A nanobody against a bacterial DUF4440 domain

How does a binder cover a greasy surface without mistreating the charges beside it? That was the problem posed by this bacterial DUF4440 domain-containing protein, whose strands presented hydrophobic side chains next to arginine, lysine and acidic residues. Every structure here was predicted, and every binding outcome was calculated from those structures rather than measured.

The target sequence was: MKLTIFLAAGLFFVNSLFAQDNQKEIKDVLEAQRQAWNRGDIVHYMDGYWQSDSLVFIGRSGPHYGWSNTLENYKKSYPDKAAMGLLTFDVKEIRLLDTANAFVIGAWHLKRSKDEPHGYFTLLFRKTKQGWKIIADHSSSS

The starting nanobody was: QVQLQESGGGLVQAGGSLRLSCAASGSTSSIVYMGWYRQAPGKQREFVAISFGPITLYAGSVKGRFTISRDNAKNTVYLQMNSLEPEDTAVYYCNVFAEEDDYWGQGTQVTVSA

Backbone model:
């Protein structure tokens, strides 16, 4: 009889301080983004993203490329603090793929005066010289 | 919901090749992430290869030998495994993220004999 165990490898590494440090660093990037968003600061929200023409943001119409294009799209979609609302994240999993790459699954929620948009995200993180950065983002809205 | 069907595992001599397939069915219209993981006896599950939109990533131990590819019309991901080594012996799992959920196949055994 074949027993299948689906536990993520990172959950068994109690004595692996590097795995815990990397997960904390990734959580800190997301928390810094949440704080920047909630003070209305889209520019510092974008600090979580890899500042490169090769950044990939995958939306309803397919992939779009570039940090500057992503910033411009956020500014268009969220032109003021009322449109931005108050952001919360529910980080469901941080899956360390190797020492420099991670796959993150979570949910986002905005509280605004007239509605509460929400959805999920999946992110590919890479450890760069400037720390962990989002190199690919697939976000949805419900 | 998504159902995954894996195939292509088996026994092969070192230096040989196998091609794994994982077909996704059900609510598949938004699948961006598909990948392969493996677990050898007594070891933790490890990343092998993923496809995330236009991006592919490989574990260092398989880079240059394994190739992930997708047929989006069939919602199928493939893992072409060349130059197989005994250390590649494991159960290989297909993984898909869709509709706020993480889906895993049942696994397919790959055994590489010396």
């Amino acid at each position: 009889m074949k027993l299948t165990i689906f536990l993520a490898a990172g959950l068994f590494f109690v004595n692996s301080l590097f795995a815990q440090d990397n997960q904390k660093e990734i959580k800190d990037v997301l928390e810094a983004q949440r704080q920047a968003w909630n003070r209305g600061d889209i520019v510092h929200y974008m600090d979580g993203y890899w500042q490169s023409d090769s950044l990939v943001f995958i939306g309803r119409s397919g992939p779009h490329y570039g940090w500057s294009n992503t910033l411009e799209n956020y500014k268009k979609s969220y032109p003021d603090k009322a449109a931005m609302g108050l952001l919360t994240f529910d980080v469901k999993e941080i899956r360390l793929l190797d020492t420099a790459n991670a796959f993150v699954i979570g949910a986002w929620h905005l509280k605004r005066s007239k509605d509460e948009p929400h959805g999920y995200f999946t992110l590919l993180f890479r450890k760069t010289k400037q720390g962990w950065k989002i190199i690919a983002d697939h976000s949805s809205s419900s | 919901q998504v159902q995954l069907q894996e195939s292509g595992g088996g026994l092969v001599q070192a230096g040989g090749s196998l091609r794994l397939s994982c077909a996704a069915s059900g609510s598949t219209s938004s699948i961006v992430y598909m990948g392969w993981y493996r677990q050898a006896p007594g070891k933790q599950r490890e990343f092998v290869a993923i496809s995330f939109g236009p991006i592919t990533l490989y574990a260092g131990s398989v880079k240059g030998r394994f190739t992930i590819s997708r047929d989006n019309a069939k919602n199928t991901v493939y893992l072409q495994m060349n130059s197989l080594e005994p250390e590649d012996t494991a159960v290989y799992y297909c993984n898909v993220f869709a509709e706020e959920d993480d889906y895993w196949g049942q696994g397919t055994q790959v055994t590489v004999s010396a």

Numbering ran sequentially along each chain, without an antibody scheme. Each trial modified the best design so far, called the reference, and substitutions were carried forward only when they improved on it.

Trial 1. We begin in the binder's CDR3, with phenylalanine 97 to leucine. The ring had rested on the target's Ile105 and Thr122. Predicted binding was much weaker. Leucine kept Ile105 and reached Phe103 but lost Thr122, so another hydrophobic side chain was apparently no automatic replacement here.

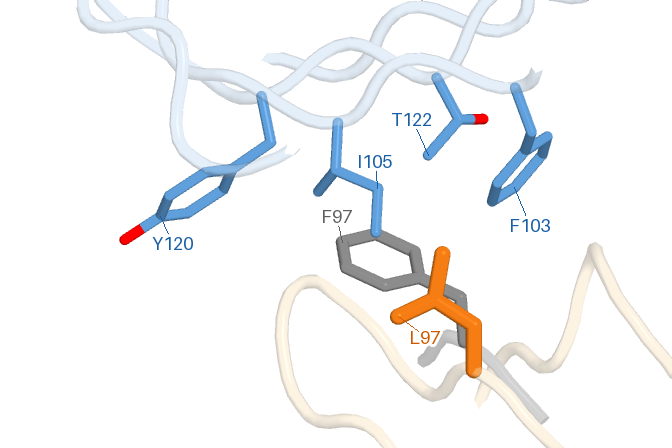
Phenylalanine 97 to leucine near Phe103, Ile105 and Thr122, with the old side chain gray, the new one orange and target residues blue. Only one of the repeated predictions is pictured each time, with dashes for its possible hydrogen bonds; the discussion ignores those that don't recur across predictions.

Trial 2. Also in CDR3, aspartate 102 to serine replaced a residue that formed a salt bridge with the target's Arg95 but lay close to its Glu93. The substitution was expected to help, and this design became the reference. Serine only grazed Arg95 and Ile105, while the binder's Tyr33 gained a hydrogen bond to Arg95. Relieving the repulsion between acids may have outweighed losing the salt bridge.

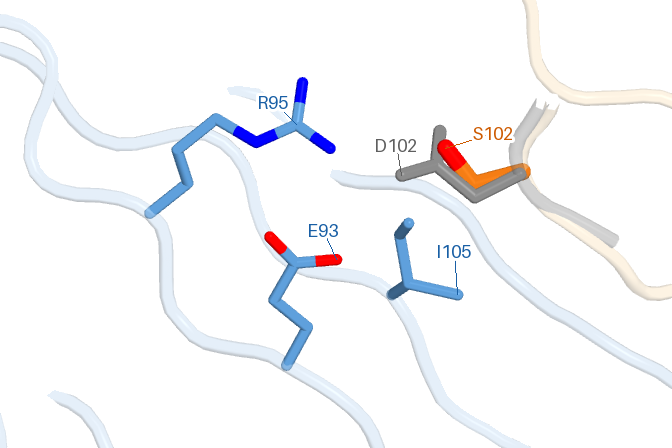
Aspartate 102 to serine beside the target's Glu93, Arg95 and Ile105.

Trial 3. In CDR2, isoleucine 50 to valine accompanied phenylalanine 52 to glycine. Ile50 had just brushed the target's Leu97 and Leu124, whereas Phe52 lay against a broad patch including Ile58, Phe103, Thr122, Ala136 and His138. The pair was predicted to destabilize the complex severely. Neither new residue held a steady contact, and the binder shifted. Losing the ring was the likelier cause, though it was not tested alone.

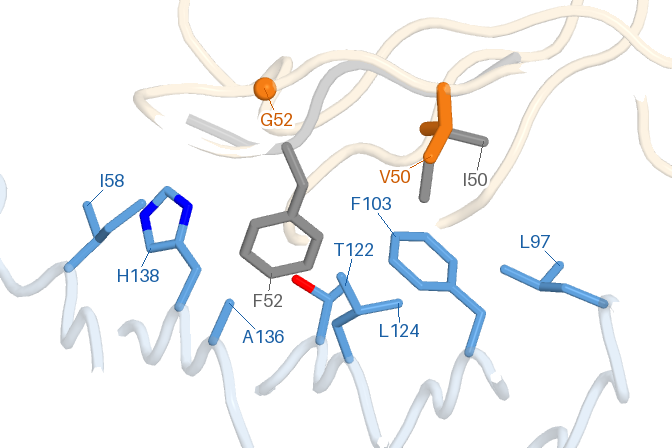
Isoleucine 50 to valine and phenylalanine 52 to glycine, with the target's Ile58, Phe103, Leu124 and His138.

Trial 4. Proline 54 to glycine in CDR2 came with glutamate 100 to alanine in CDR3. The proline had touched the target's Val56 and Tyr65, and the glutamate had hydrogen-bonded to its Tyr120. This variant was predicted to bind more weakly. Glycine made no lasting contact, and alanine touched Tyr120 without the bond. Either loss, or a more flexible CDR2, could have been responsible.

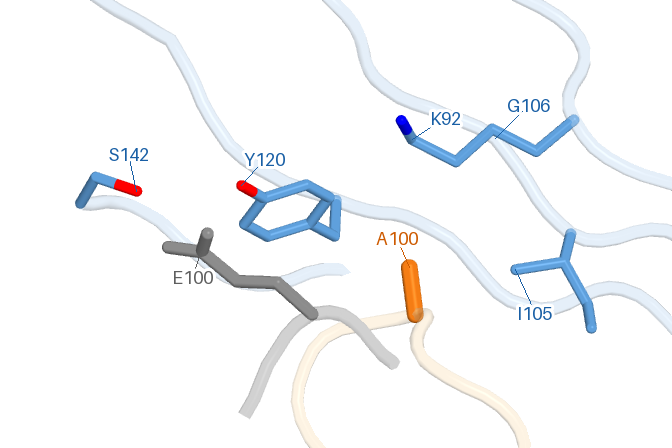
Glutamate 100 to alanine near the target's Lys92, Ile105 and Tyr120.

Trial 5. Next came isoleucine 55 to valine and leucine 57 to proline, at CDR2 positions that had contacted the target's Val56 and Asn101, respectively. Together they were expected to hurt considerably. Both new residues met the target's Leu124 instead. Shorter side chains may have covered less surface, and proline may have strained the backbone.

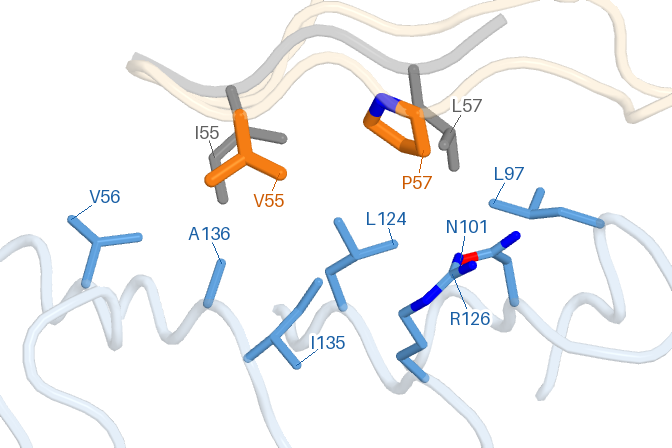
Isoleucine 55 to valine and leucine 57 to proline, with the target's Val56, Asn101 and Leu124.

Trial 6. Phenylalanine 52 to leucine was paired with proline 54 to valine. The originals had covered the target's patch around Ile58 and His138, along with Val56 and Tyr65. Predicted binding was far weaker, and the binder could not be placed reliably. With no contacts to read, one can only suspect that keeping CDR2 hydrophobic was insufficient without the right shape.

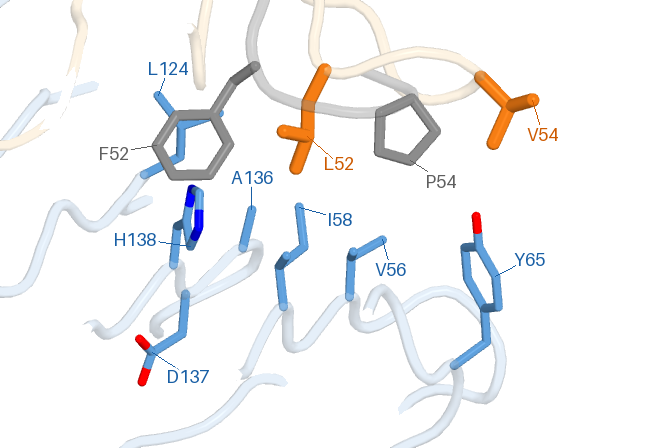
Phenylalanine 52 to leucine and proline 54 to valine, with the target's Val56, Ile58, Tyr65 and His138.

Trial 7. In CDR1, valine 32 to isoleucine added one carbon to a side chain touching the target's Ile58 and His138. The substitution was predicted to be harmful. Isoleucine met the same partners, so the contacts did not explain the result.

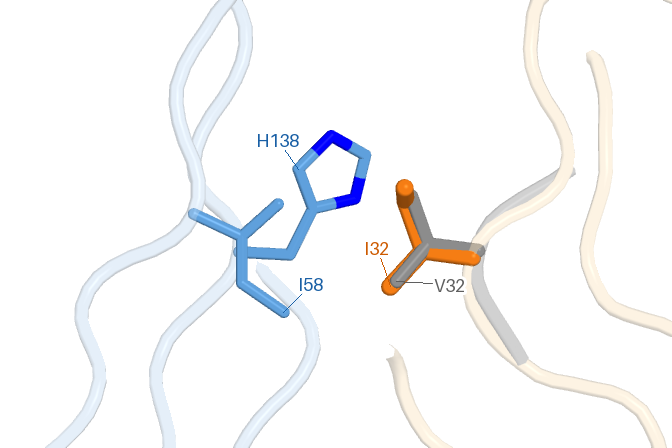
Valine 32 to isoleucine beside the target's Ile58 and His138.

Trial 8. Tyrosine 33 to leucine in CDR1 joined phenylalanine 97 to asparagine in CDR3. Tyr33 had hydrogen-bonded to the target's Arg95 and touched Phe103; the binder's Phe97 had covered Ile105, Tyr120 and Thr122. The pair was predicted to stabilize the complex, and both entered the reference. Leu33 now contacted Phe103 and Thr122, while Asn97 bonded to Arg95 and kept Ile105. The positions seemed to have traded jobs, with leucine covering Thr122 and an amide serving the arginine, though neither could be credited alone.

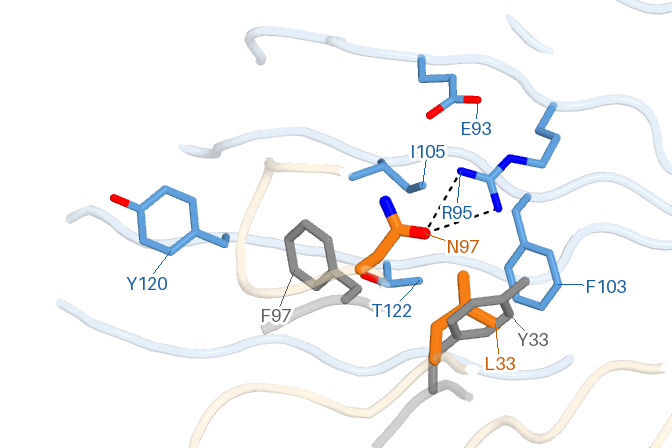
Tyrosine 33 to leucine and phenylalanine 97 to asparagine, with the target's Arg95, Phe103, Ile105 and Thr122.

Trial 9. Leucine 33 to isoleucine was combined with phenylalanine 52 to asparagine. Both originals had touched the target's Phe103 and Thr122, with the ring also reaching Ile58, Leu124, Ala136 and His138. The variant was predicted to bind far more weakly, and its placement was uncertain. A small polar amide probably suited that largely nonpolar patch poorly.

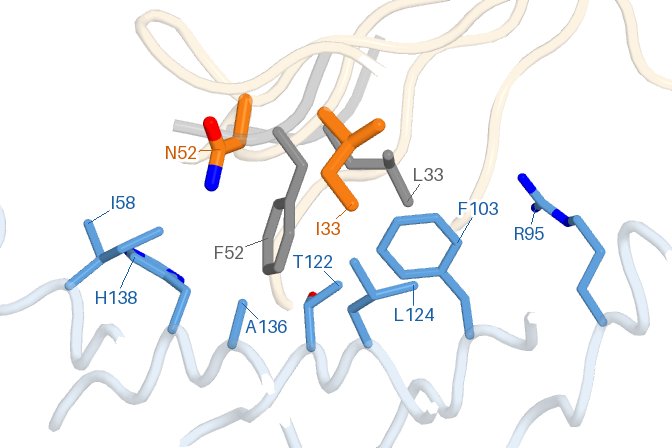
Leucine 33 to isoleucine and phenylalanine 52 to asparagine, overlaid on the earlier pose near the target's Phe103, Thr122 and Leu124.

Trial 10. Valine 32 to leucine and phenylalanine 52 to leucine altered two neighbors of the target's His138, the latter also covering the patch around Phe103. These substitutions were expected to hurt badly. No dependable binding arrangement emerged. As in trial 6, leucine may have failed to replace the flat ring, although again it had company.

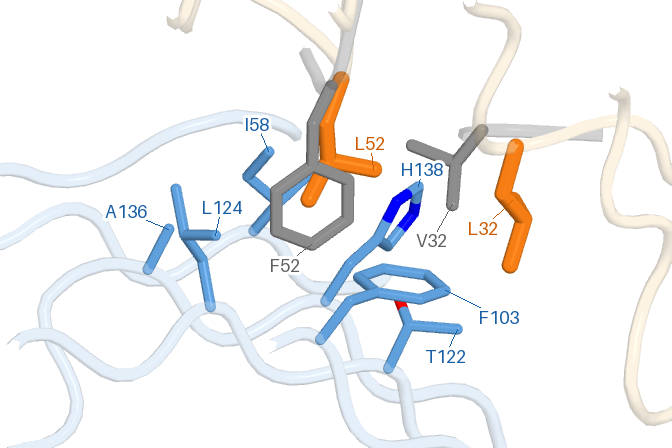
Valine 32 to leucine and phenylalanine 52 to leucine, with the target's Ile58, Phe103 and His138.

Trial 11. Valine 32 to phenylalanine came with glutamate 100 to serine. The valine had touched the target's His138; the glutamate had lain against Lys92 and Tyr120, near the like charge of Asp90. Predicted binding was essentially unchanged, so the reference stood. Phe32 added the target's Ile58, and Ser100 added Gly106 while shedding the charge, but the binder's Asn97 lost Ile105. Both substitutions may have been harmless, or their effects may have cancelled.

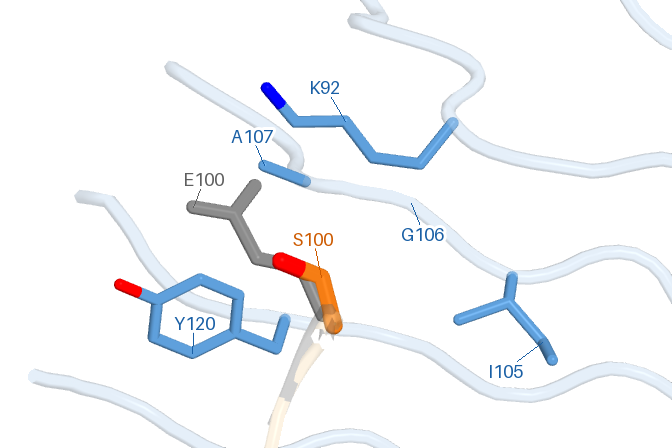
Glutamate 100 to serine near the target's Lys92, Gly106 and Tyr120.

Trial 12. Leucine 57 to alanine trimmed a CDR2 side chain that had rested against the target's Asn101 and Leu124. On its own, this was predicted to destabilize the complex greatly, leaving no trustworthy pose. A methyl group was presumably too short to cover that surface.

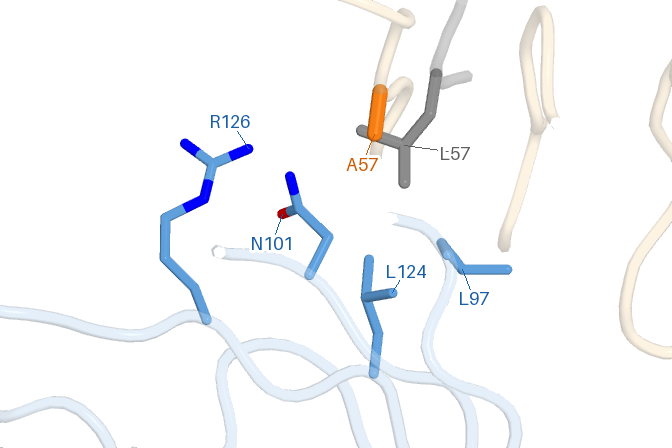
Leucine 57 to alanine beside the target's Asn101 and Leu124.

Trial 13. Leucine 33 to isoleucine returned, now with phenylalanine 52 to histidine, at the positions sharing the target's Phe103 and Thr122. Predicted binding was much weaker. Ile33 lost Thr122, and His52 kept Thr122, Leu124 and His138 but lost Ile58, Phe103 and Ala136. The binder's Asn97 also lost its bond to Arg95. A smaller, more polar ring seemed inadequate, though isoleucine may have contributed.

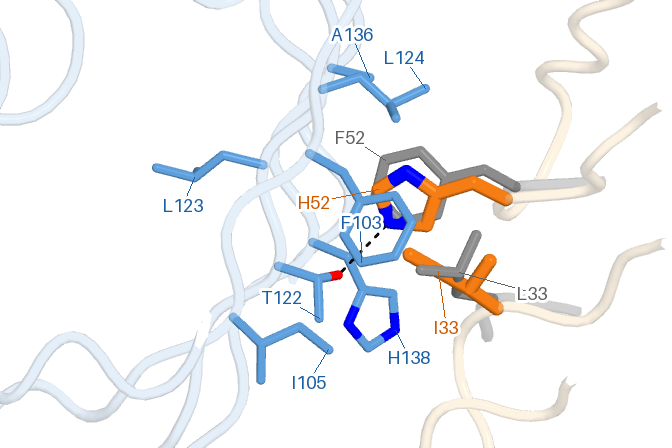
Leucine 33 to isoleucine and phenylalanine 52 to histidine, with the target's Phe103, Thr122, Leu124 and His138.

Trial 14. Isoleucine 55 to phenylalanine accompanied asparagine 97 to aspartate. Ile55 had touched the target's Val56 and Leu124, while Asn97 had bonded to Arg95 and touched Ile105. The combination was predicted to be very harmful, and the binder's position became unclear. An acid near arginine might sound attractive, but it could have been costly to bury, or the new ring could have crowded CDR2.

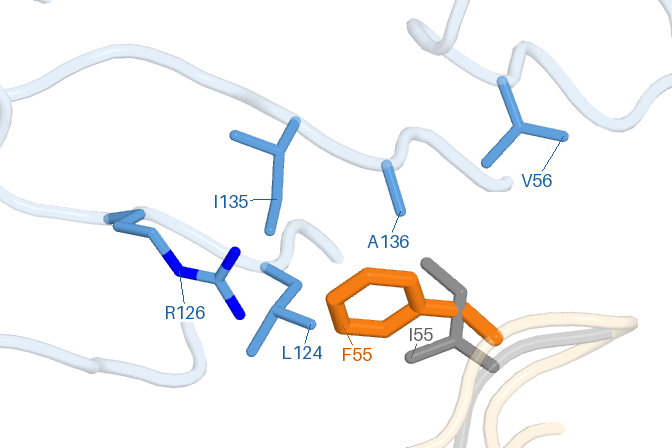
Isoleucine 55 to phenylalanine near the target's Val56, Leu124 and Arg126.

Trial 15. Proline 54 to leucine was tried with glutamate 99 to leucine in CDR3. The proline had contacted the target's Ile58 and Pro63, and the glutamate its Tyr120. This design was predicted to bind much more weakly. Leu54 kept only Pro63, Leu99 met Ile105, and the binder moved, pulling its Leu33 off Phe103 and Thr122. The added hydrophobic bulk apparently did not fit the existing arrangement.

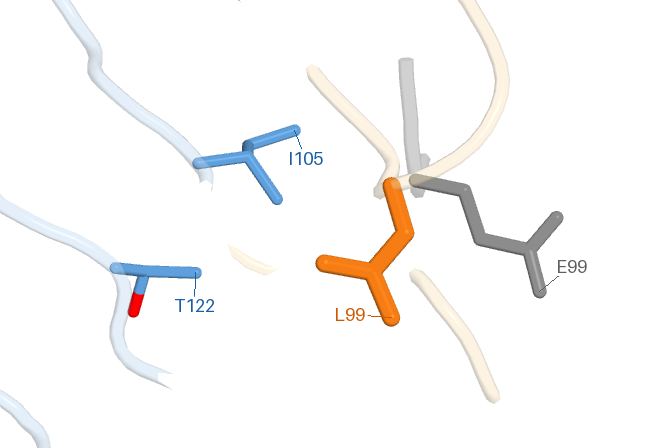
Glutamate 99 to leucine near the target's Ile105 and Thr122, with the old binder overlaid on the new pose.

Trial 16. Phenylalanine 52 to isoleucine and asparagine 97 to methionine changed the residue covering the target's Ile58 and Phe103 and one bonded to its Arg95. They were expected to hurt substantially. The prediction settled on no reliable pose, plausibly because both the aromatic surface and the hydrogen-bonding amide were gone.

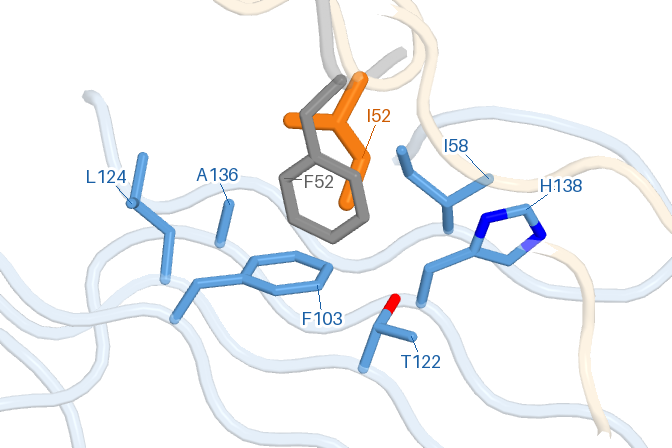
Phenylalanine 52 to isoleucine among the target's Ile58, Phe103, Thr122 and His138.

Trial 17. Leucine 57 to phenylalanine enlarged the side chain touching the target's Asn101 and Leu124. Predicted binding was far weaker. The ring kept Asn101 but exchanged Leu124 for Leu97, and the binder's Ile50 and Phe52 both lost the target's Phe103. Taken with alanine and proline, this suggested a position particular about size and shape.

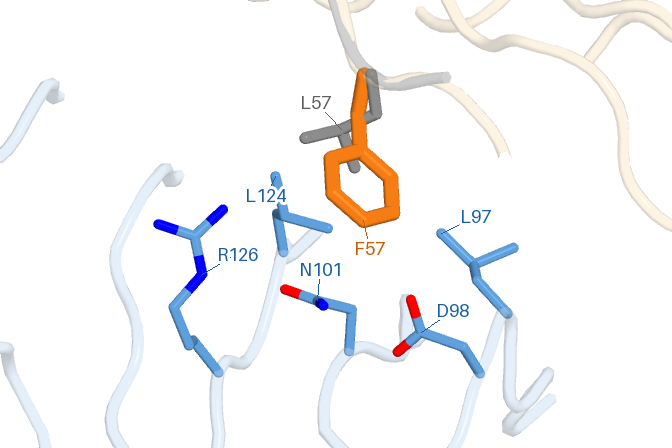
Leucine 57 to phenylalanine near the target's Leu97, Asn101 and Leu124.

Trial 18. Leucine 33 to histidine came with phenylalanine 52 to leucine, replacing two partners of the target's Phe103 and Thr122. The pair was predicted to destabilize the complex markedly. His33 retained only Phe103, Leu52 merely skimmed the ring's former patch, and the binder's Asn97 lost its bond to Arg95. Incomplete coverage of the hydrophobic surface was a likely reason.

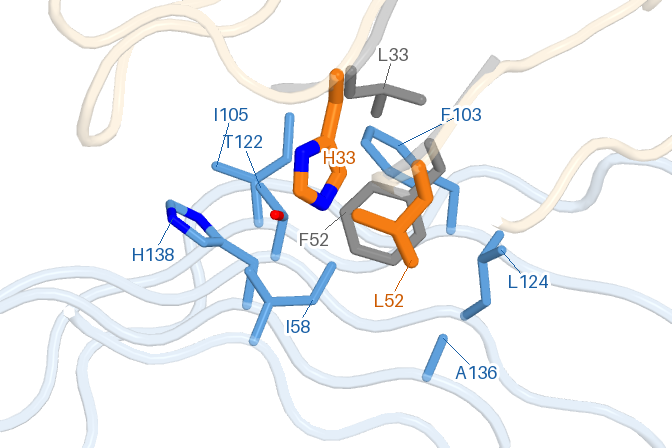
Leucine 33 to histidine and phenylalanine 52 to leucine, with the target's Ile58, Phe103, Thr122 and His138.

The best design overall came from trial 8 and carried tyrosine 33 to leucine, phenylalanine 97 to asparagine and aspartate 102 to serine. Its interface was modelled with confidence, and its predicted binding was far stronger than that of the starting nanobody.

Its sequence was: QVQLQESGGGLVQAGGSLRLSCAASGSTSSIVLMGWYRQAPGKQREFVAISFGPITLYAGSVKGRFTISRDNAKNTVYLQMNSLEPEDTAVYYCNVNAEEDSYWGQGTQVTVSA

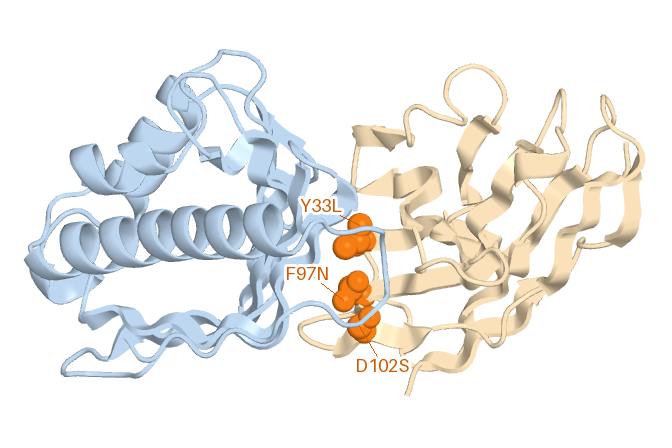
The whole final complex, with the target pale blue, the binder pale orange and side chains differing from the start as orange spheres.

So what did this target want? The predictions favored a closely fitted hydrophobic CDR2, with Phe52 spanning the target's patch from Ile58 to Phe103, and Leu57 against its Asn101 and Leu124. The evidence for Leu57 came from single substitutions; every replacement of Phe52 fared much worse, but always alongside another change. The binder's Pro54 and Ile55 also seemed worth keeping, as did Leu33, paired with Asn97, to cover the target's Phe103 and Thr122.

Around the target's Arg95, the predictions favored neutral hydrogen-bonding partners, supplied in the final design by the binder's Tyr37, Asn95, Asn97 and Ser102. Binder positions 32 and 100 seemed to allow some variation, though not every change. The things to avoid were an acid near the target's Glu93, shrinking or enlarging the binder's Leu57, giving up the Phe52 ring, and assuming that one hydrophobic side chain could stand in for another.